# Side-chain requirements of a nanobody directed at a cyanobacterial toxin

The site on this toxin from Cyanophyceae poses a mixed chemical problem. Its helices present aromatic and aliphatic side chains among charged ones, and a neighboring strand offers polar backbone groups. A binder must cover the nonpolar surface without stranding the polar groups around it. All structures and binding effects described here are predicted by computation rather than measured in the laboratory.

Target sequence: MSKEHRNVKLTLQAEEEFLEIYLYGKENWGKERAELFIIALYERFRLLCNNPEIGRKRDEFYPGCRSWIFENYVIFYQIKDTELEIIGVIHGSKDINLSR

Starting nanobody (VHH): QVQLQESGGGLVQPGGSLRLSCAASGRAFRFYTMGWFRQAPGKGREFVASISPFGGGTDYTDSVKGRFTISRDNAKNTMYLQMNNLKPEDTATYYCARDRDILGGSPIEGYDHWGQGTQVTVSS

Residues are numbered sequentially along each chain, not by an antibody scheme. Each variant is built on the running best and compared with it.

## 1. F54V and D101N

In the binder, F54 of CDR2 rests on target Y22, E35, I38 and I39, while D101 of CDR3 lies against target N7. Together the changes are computed to be unfavorable. V54 reaches only target E35, and N101 grazes N7 and V8. Lost nonpolar packing is a plausible cause, although neither change is isolated.

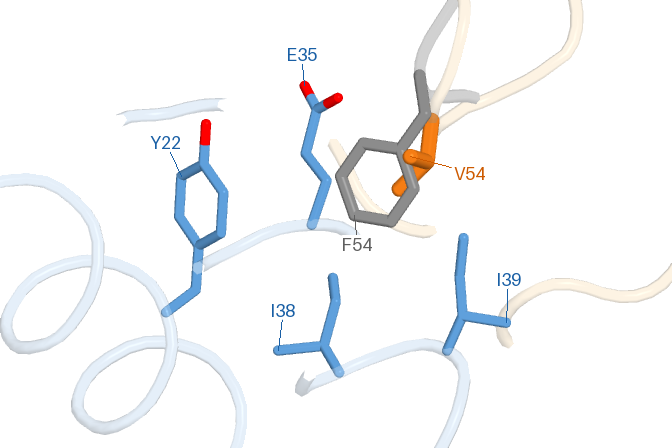
F54V beside target Y22, E35, I38 and I39, with the old side chain gray, the new one orange and target residues blue. These views use one predicted model apiece and draw its polar contacts as dashes; a bond that most other predictions lack is treated as absent in the text.

## 2. R30Y

Binder R30, in CDR1, contacts target Y22 and sits near the like charge of target K26. The variant is inferior by the score. Y30 covers target L19, Y22 and L23, while binder R100 loses target N7. Broader packing and less repulsion would ordinarily help, so the contacts do not readily explain the result.

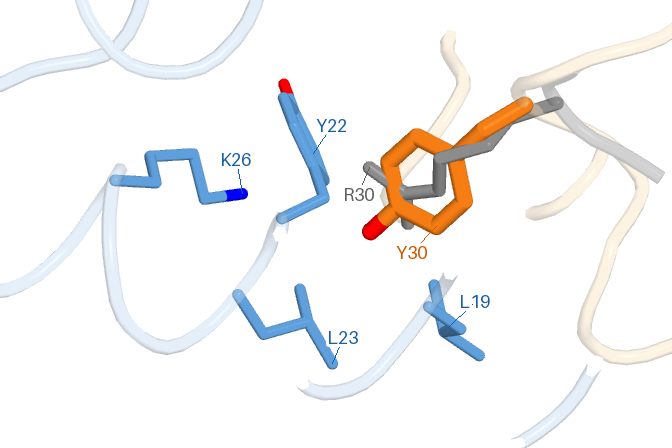
R30Y with target L19, Y22, L23 and K26.

## 3. D101E

Binder D101 touches only target N7. Lengthening it by one methylene is computed to be favorable, and this variant becomes the running best. E101 forms a salt bridge with target R46, hydrogen-bonds to Y42 and the V8 backbone, and packs against both residues. The extra reach probably brings the carboxylate to these partners.

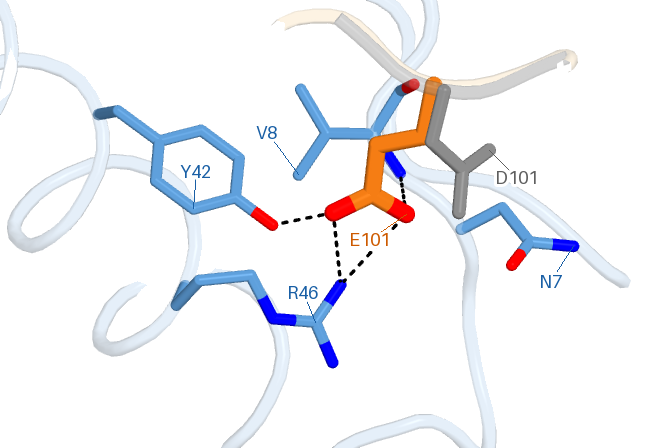
D101E with target N7, V8, Y42 and R46.

## 4. F54Y

This change adds a hydroxyl to the binder ring that spans target Y22, E35, I38 and I39. By the score, tyrosine is inferior. It keeps only a marginal contact with target I39, suggesting that the largely nonpolar patch accommodates the hydroxyl poorly.

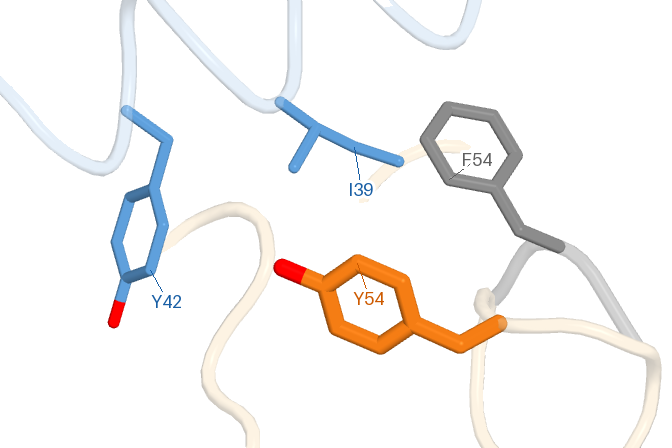
F54Y with target I39 and Y42, the old binder superimposed on the new pose.

## 5. R30L and E101L

Leucines replace binder R30, which lies on target Y22, and E101, which bonds to target V8, Y42 and R46. The pair is computed to be strongly unfavorable. L30 retains target Y22, but L101 merely touches N7, and binder F54 and L103 each lose a target isoleucine. The missing carboxylate is the likelier cause, though the two effects are not separated.

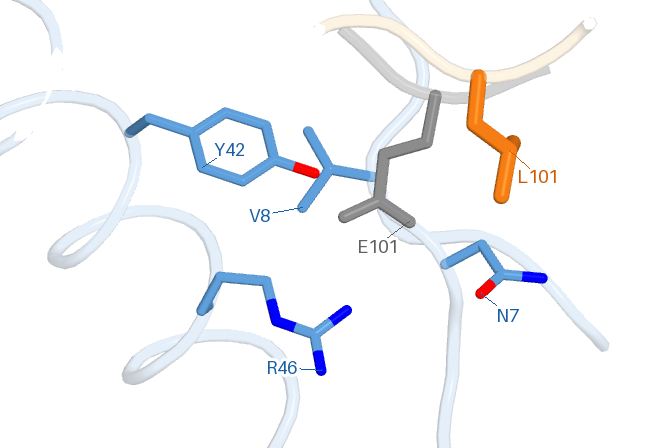
E101L with target N7, V8, Y42 and R46.

## 6. I102V

Binder I102, in CDR3, sits against target L10, F18 and Y42. The smaller valine is superior by the score and joins E101 in the running best. It touches the same three residues, so the contacts leave the gain unexplained; an easier steric fit is one possibility.

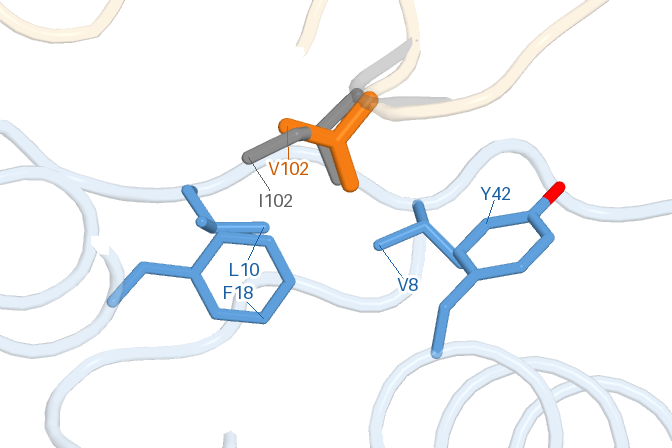
I102V with target V8, L10, F18 and Y42.

## 7. A28Y and G110N

Binder A28, in CDR1, abuts target E15, whereas G110 of CDR3 has no persistent partner. The combination is computed to be unfavorable. Y28 packs on target E15, E16 and L19 and hydrogen-bonds to E16, but binder R27 and Y32 lose packing on those glutamates. The ring may crowd its neighbors, although N110, still without a partner, could also contribute.

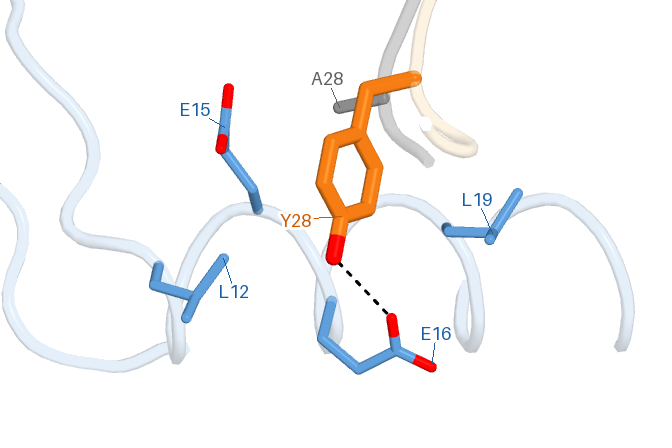
A28Y with target L12, E15, E16 and L19.

## 8. F54D

Here a carboxylate replaces the binder ring lying across target Y22, E35, I38 and I39. The result is far inferior by the score. D54 holds no lasting contact, probably because a negative charge suits neither the target's isoleucines nor its acidic E35.

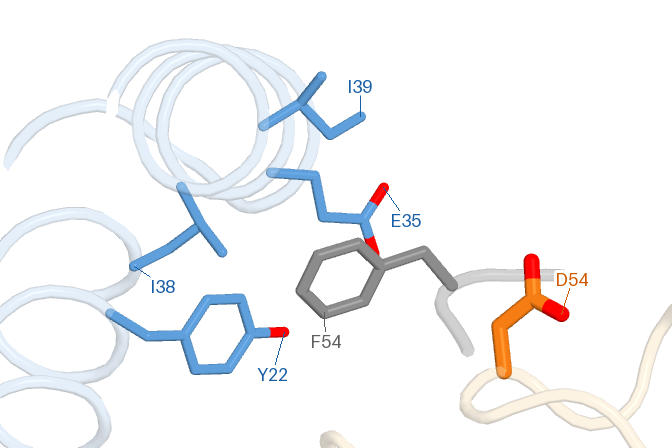
F54D with target Y22, E35, I38 and I39.

## 9. R100K

Binder R100, in CDR3, leans on target N7. Lysine is computed to be about neutral, and the running best keeps arginine. K100 preserves the contact, implying that the guanidinium group offers nothing special here.

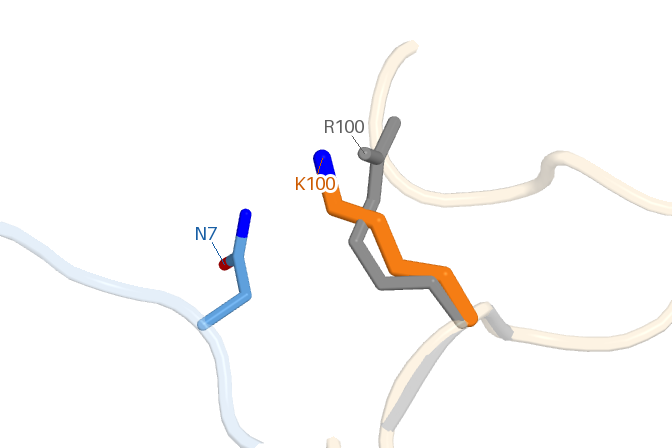
R100K with target N7.

## 10. R27E

Binder R27, in CDR1, forms a salt bridge with target E16 and packs on E16 and L19. Reversing its charge is computed to be highly unfavorable. E27 finds no stable partner, and the nanobody adopts a different pose. Repulsion from target E15 and E16 probably replaces an attraction that helped position the binder.

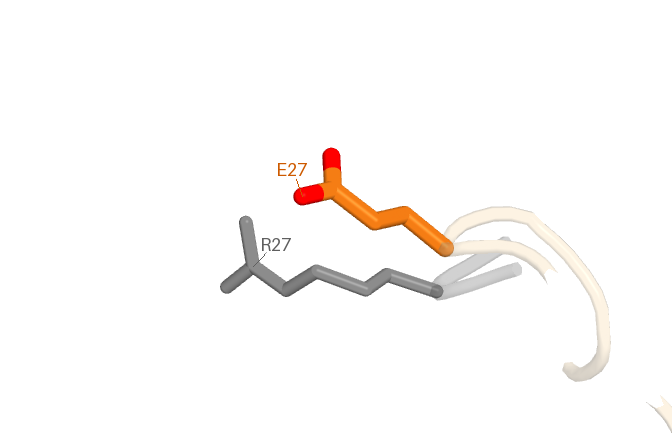
R27E with the old binder superimposed on the new pose and no target residue near enough to draw.

## 11. L103M

In the running best, binder L103 of CDR3 contacts target I38, I39 and Y42. Methionine is roughly equivalent by the score and is not retained. M103 keeps only target Y42, so the isoleucine contacts appear dispensable at this position.

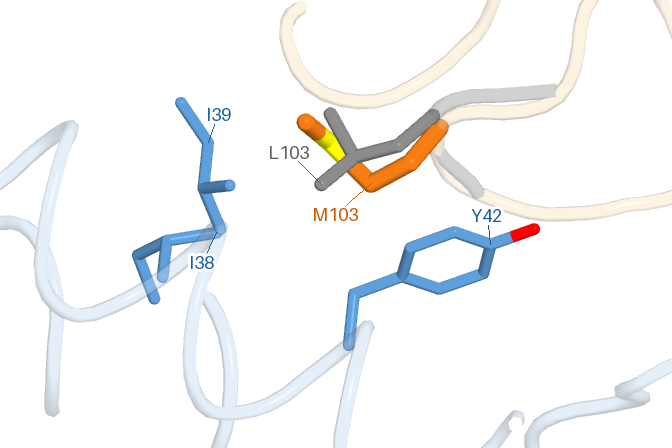
L103M with target I38, I39 and Y42.

## 12. F54P

Proline takes the place of binder F54 over target Y22, E35, I38 and I39. The computed effect is unfavorable. P54 touches only target E35, and binder V102 loses target F18. Proline is presumably too short to cover the patch and may also constrain the loop.

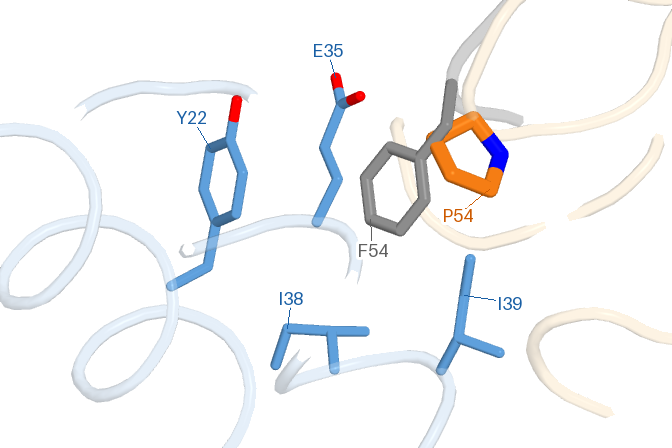
F54P with target Y22, E35, I38 and I39.

## 13. E101N

A shorter, neutral amide replaces binder E101, which contacts target N7 and bonds to V8, Y42 and R46. This variant is much inferior by the score. N101 only brushes target N7, V8 and Y42. A new hydrogen bond from the binder's V102 backbone to target Y42 apparently cannot offset the lost carboxylate interactions.

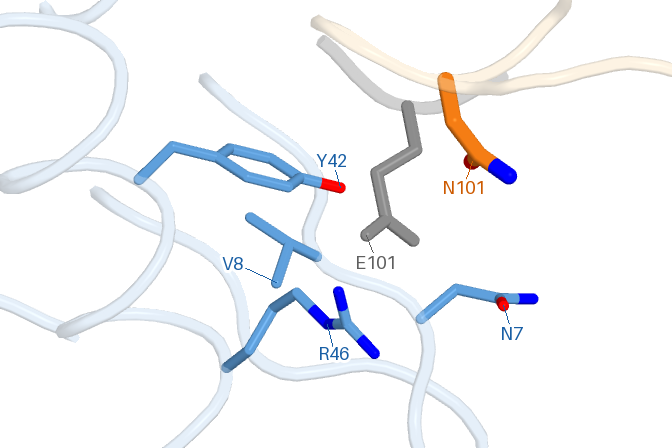
E101N with target N7, V8, Y42 and R46.

## 14. F31V

Binder F31, in CDR1, nestles among target F18, L19, Y22 and I38. Valine is computed to be very unfavorable. It keeps only target F18 and L19, the pose shifts, and binder R30 and F54 lose target Y22 and I39, respectively. The large ring thus seems to seat the surrounding interface.

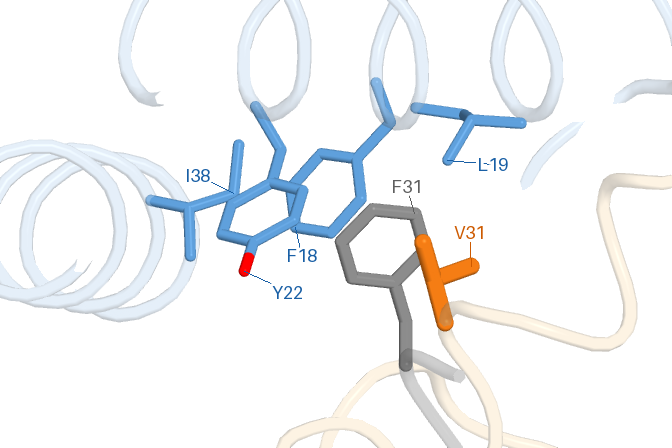
F31V with target F18, L19, Y22 and I38.

## 15. A28T and E101N

Binder A28 adjoins target E15, and E101 bonds to target V8, Y42 and R46. With both replaced, the design is inferior by the score, and by a wide margin. T28 maintains its contact, whereas N101 again makes only glancing ones. E101N alone causes a large loss, so little can be inferred about threonine.

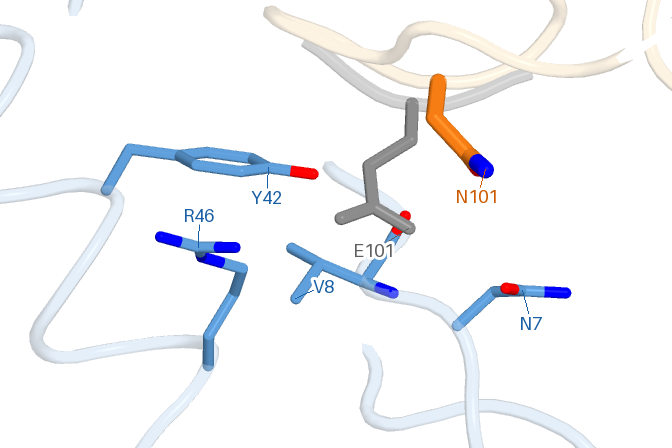
E101N with target N7, V8, Y42 and R46.

## 16. R27I and E101K

These changes remove the charge of binder R27, paired with target E16, and reverse that of E101, paired with target R46. They are computed to be severely unfavorable. No reliable pose emerges, so new contacts cannot be assigned. Forfeiting both salt bridges is a reasonable explanation, but each change's share is unknown.

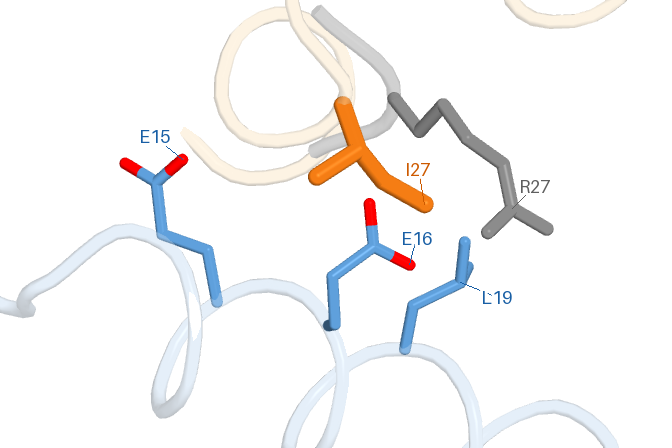
R27I with target E15, E16 and L19, the variant superimposed on the earlier design's pose.

## 17. E101D and G110S

Binder E101, bonded to target V8, Y42 and R46, returns to aspartate, while G110, which lacks a steady contact, becomes serine. The pair is superior by the score and enters the running best.

D101 gives up target Y42 and R46 but keeps N7 and the hydrogen bond to the V8 backbone; S110 just reaches N7. Binder V102 exchanges packing on target F18 for V8 and gains a backbone-to-backbone hydrogen bond there, while the binder's F31 backbone bonds to target Y42. Closer pairing with the target strand may outweigh the lost salt bridge. Aspartate was previously inferior to glutamate, so context probably matters, and neither change can be credited alone.

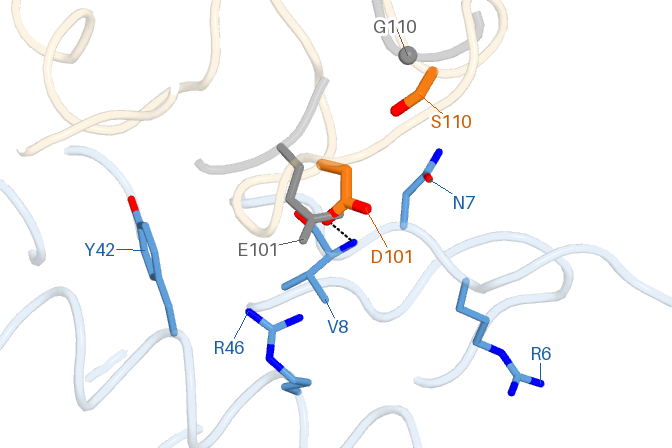
E101D and G110S with target R6, N7, V8, Y42 and R46.

## 18. R30Y

Binder R30 now touches target Y22 without lying close to K26. In this setting, tyrosine is computed to be unfavorable. Y30 contacts the same single residue, so the contacts again offer no clear reason.

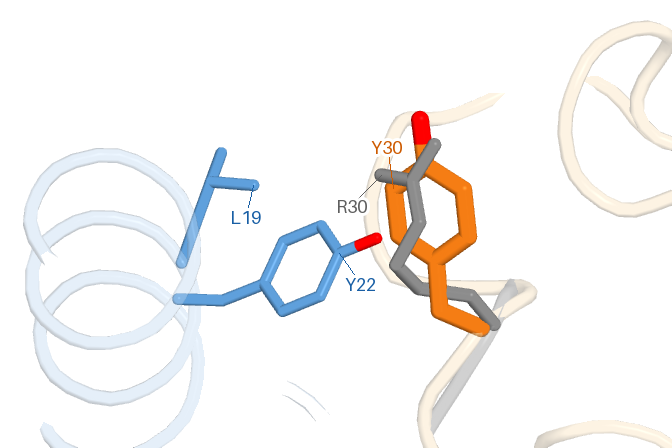
R30Y with target L19 and Y22.

## 19. L103M and S106R

Binder L103 now lies on target V8, Y42 and R46, and S106 of CDR3 skims target N7. The double variant is inferior by the score. M103 retains all three contacts, while R106 has no steady partner. The earlier neutrality of methionine casts suspicion on arginine, but that comparison involved a different packing arrangement.

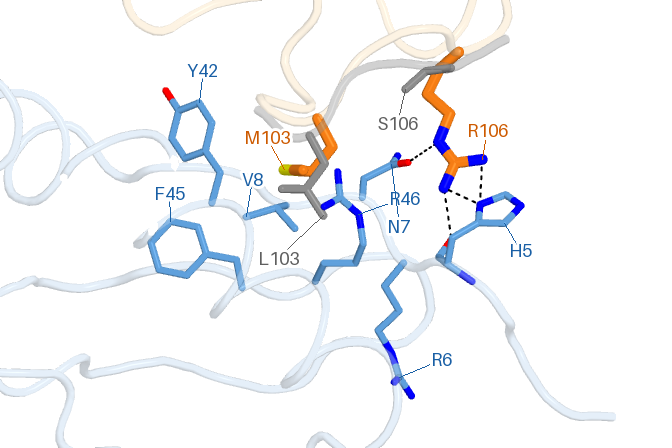
L103M and S106R with target H5, R6, N7, V8, Y42, F45 and R46.

## The resulting design

The overall best is variant 17: QVQLQESGGGLVQPGGSLRLSCAASGRAFRFYTMGWFRQAPGKGREFVASISPFGGGTDYTDSVKGRFTISRDNAKNTMYLQMNNLKPEDTATYYCARDRDVLGGSPIESYDHWGQGTQVTVSS

It differs from the start only by I102V and G110S, since position 101 has reverted. It is far superior to the start by the score, and its interface is predicted with confidence.

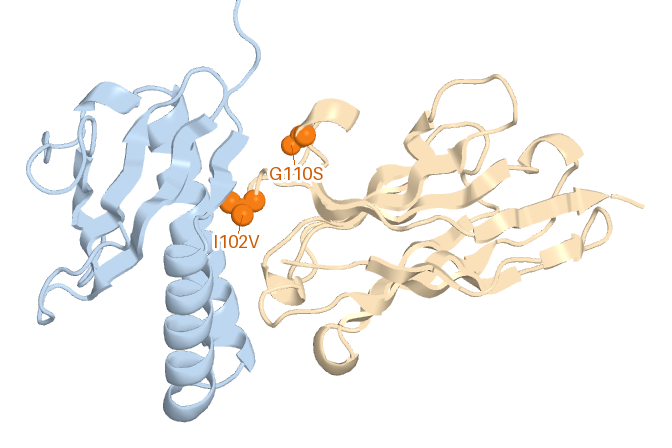
The final complex, with the target pale blue, the binder pale orange and side chains differing from the start as orange spheres.

## What the target asks of a binder

The predictions favor two phenylalanines on the target's helices: binder F31 among F18, L19, Y22 and I38, and binder F54 over E35, I38 and I39. At the acidic edge, they favor binder R27 opposite target E16. In the final model, binder Y32 and R98 also engage target E15, although neither is varied.

Along the target strand, the preference is for a carboxylate at binder position 101, glutamate or aspartate according to context, followed by a compact valine at 102 against target V8, L10 and Y42. Serine at 110 is supported only alongside D101. Lysine at 100 and, in one setting, methionine at 103 are tolerated.

The predictions disfavor shrinking either phenylalanine, adding a hydroxyl or negative charge at 54, placing an acid at 27, introducing tyrosine at 30, and removing the negative charge at 101.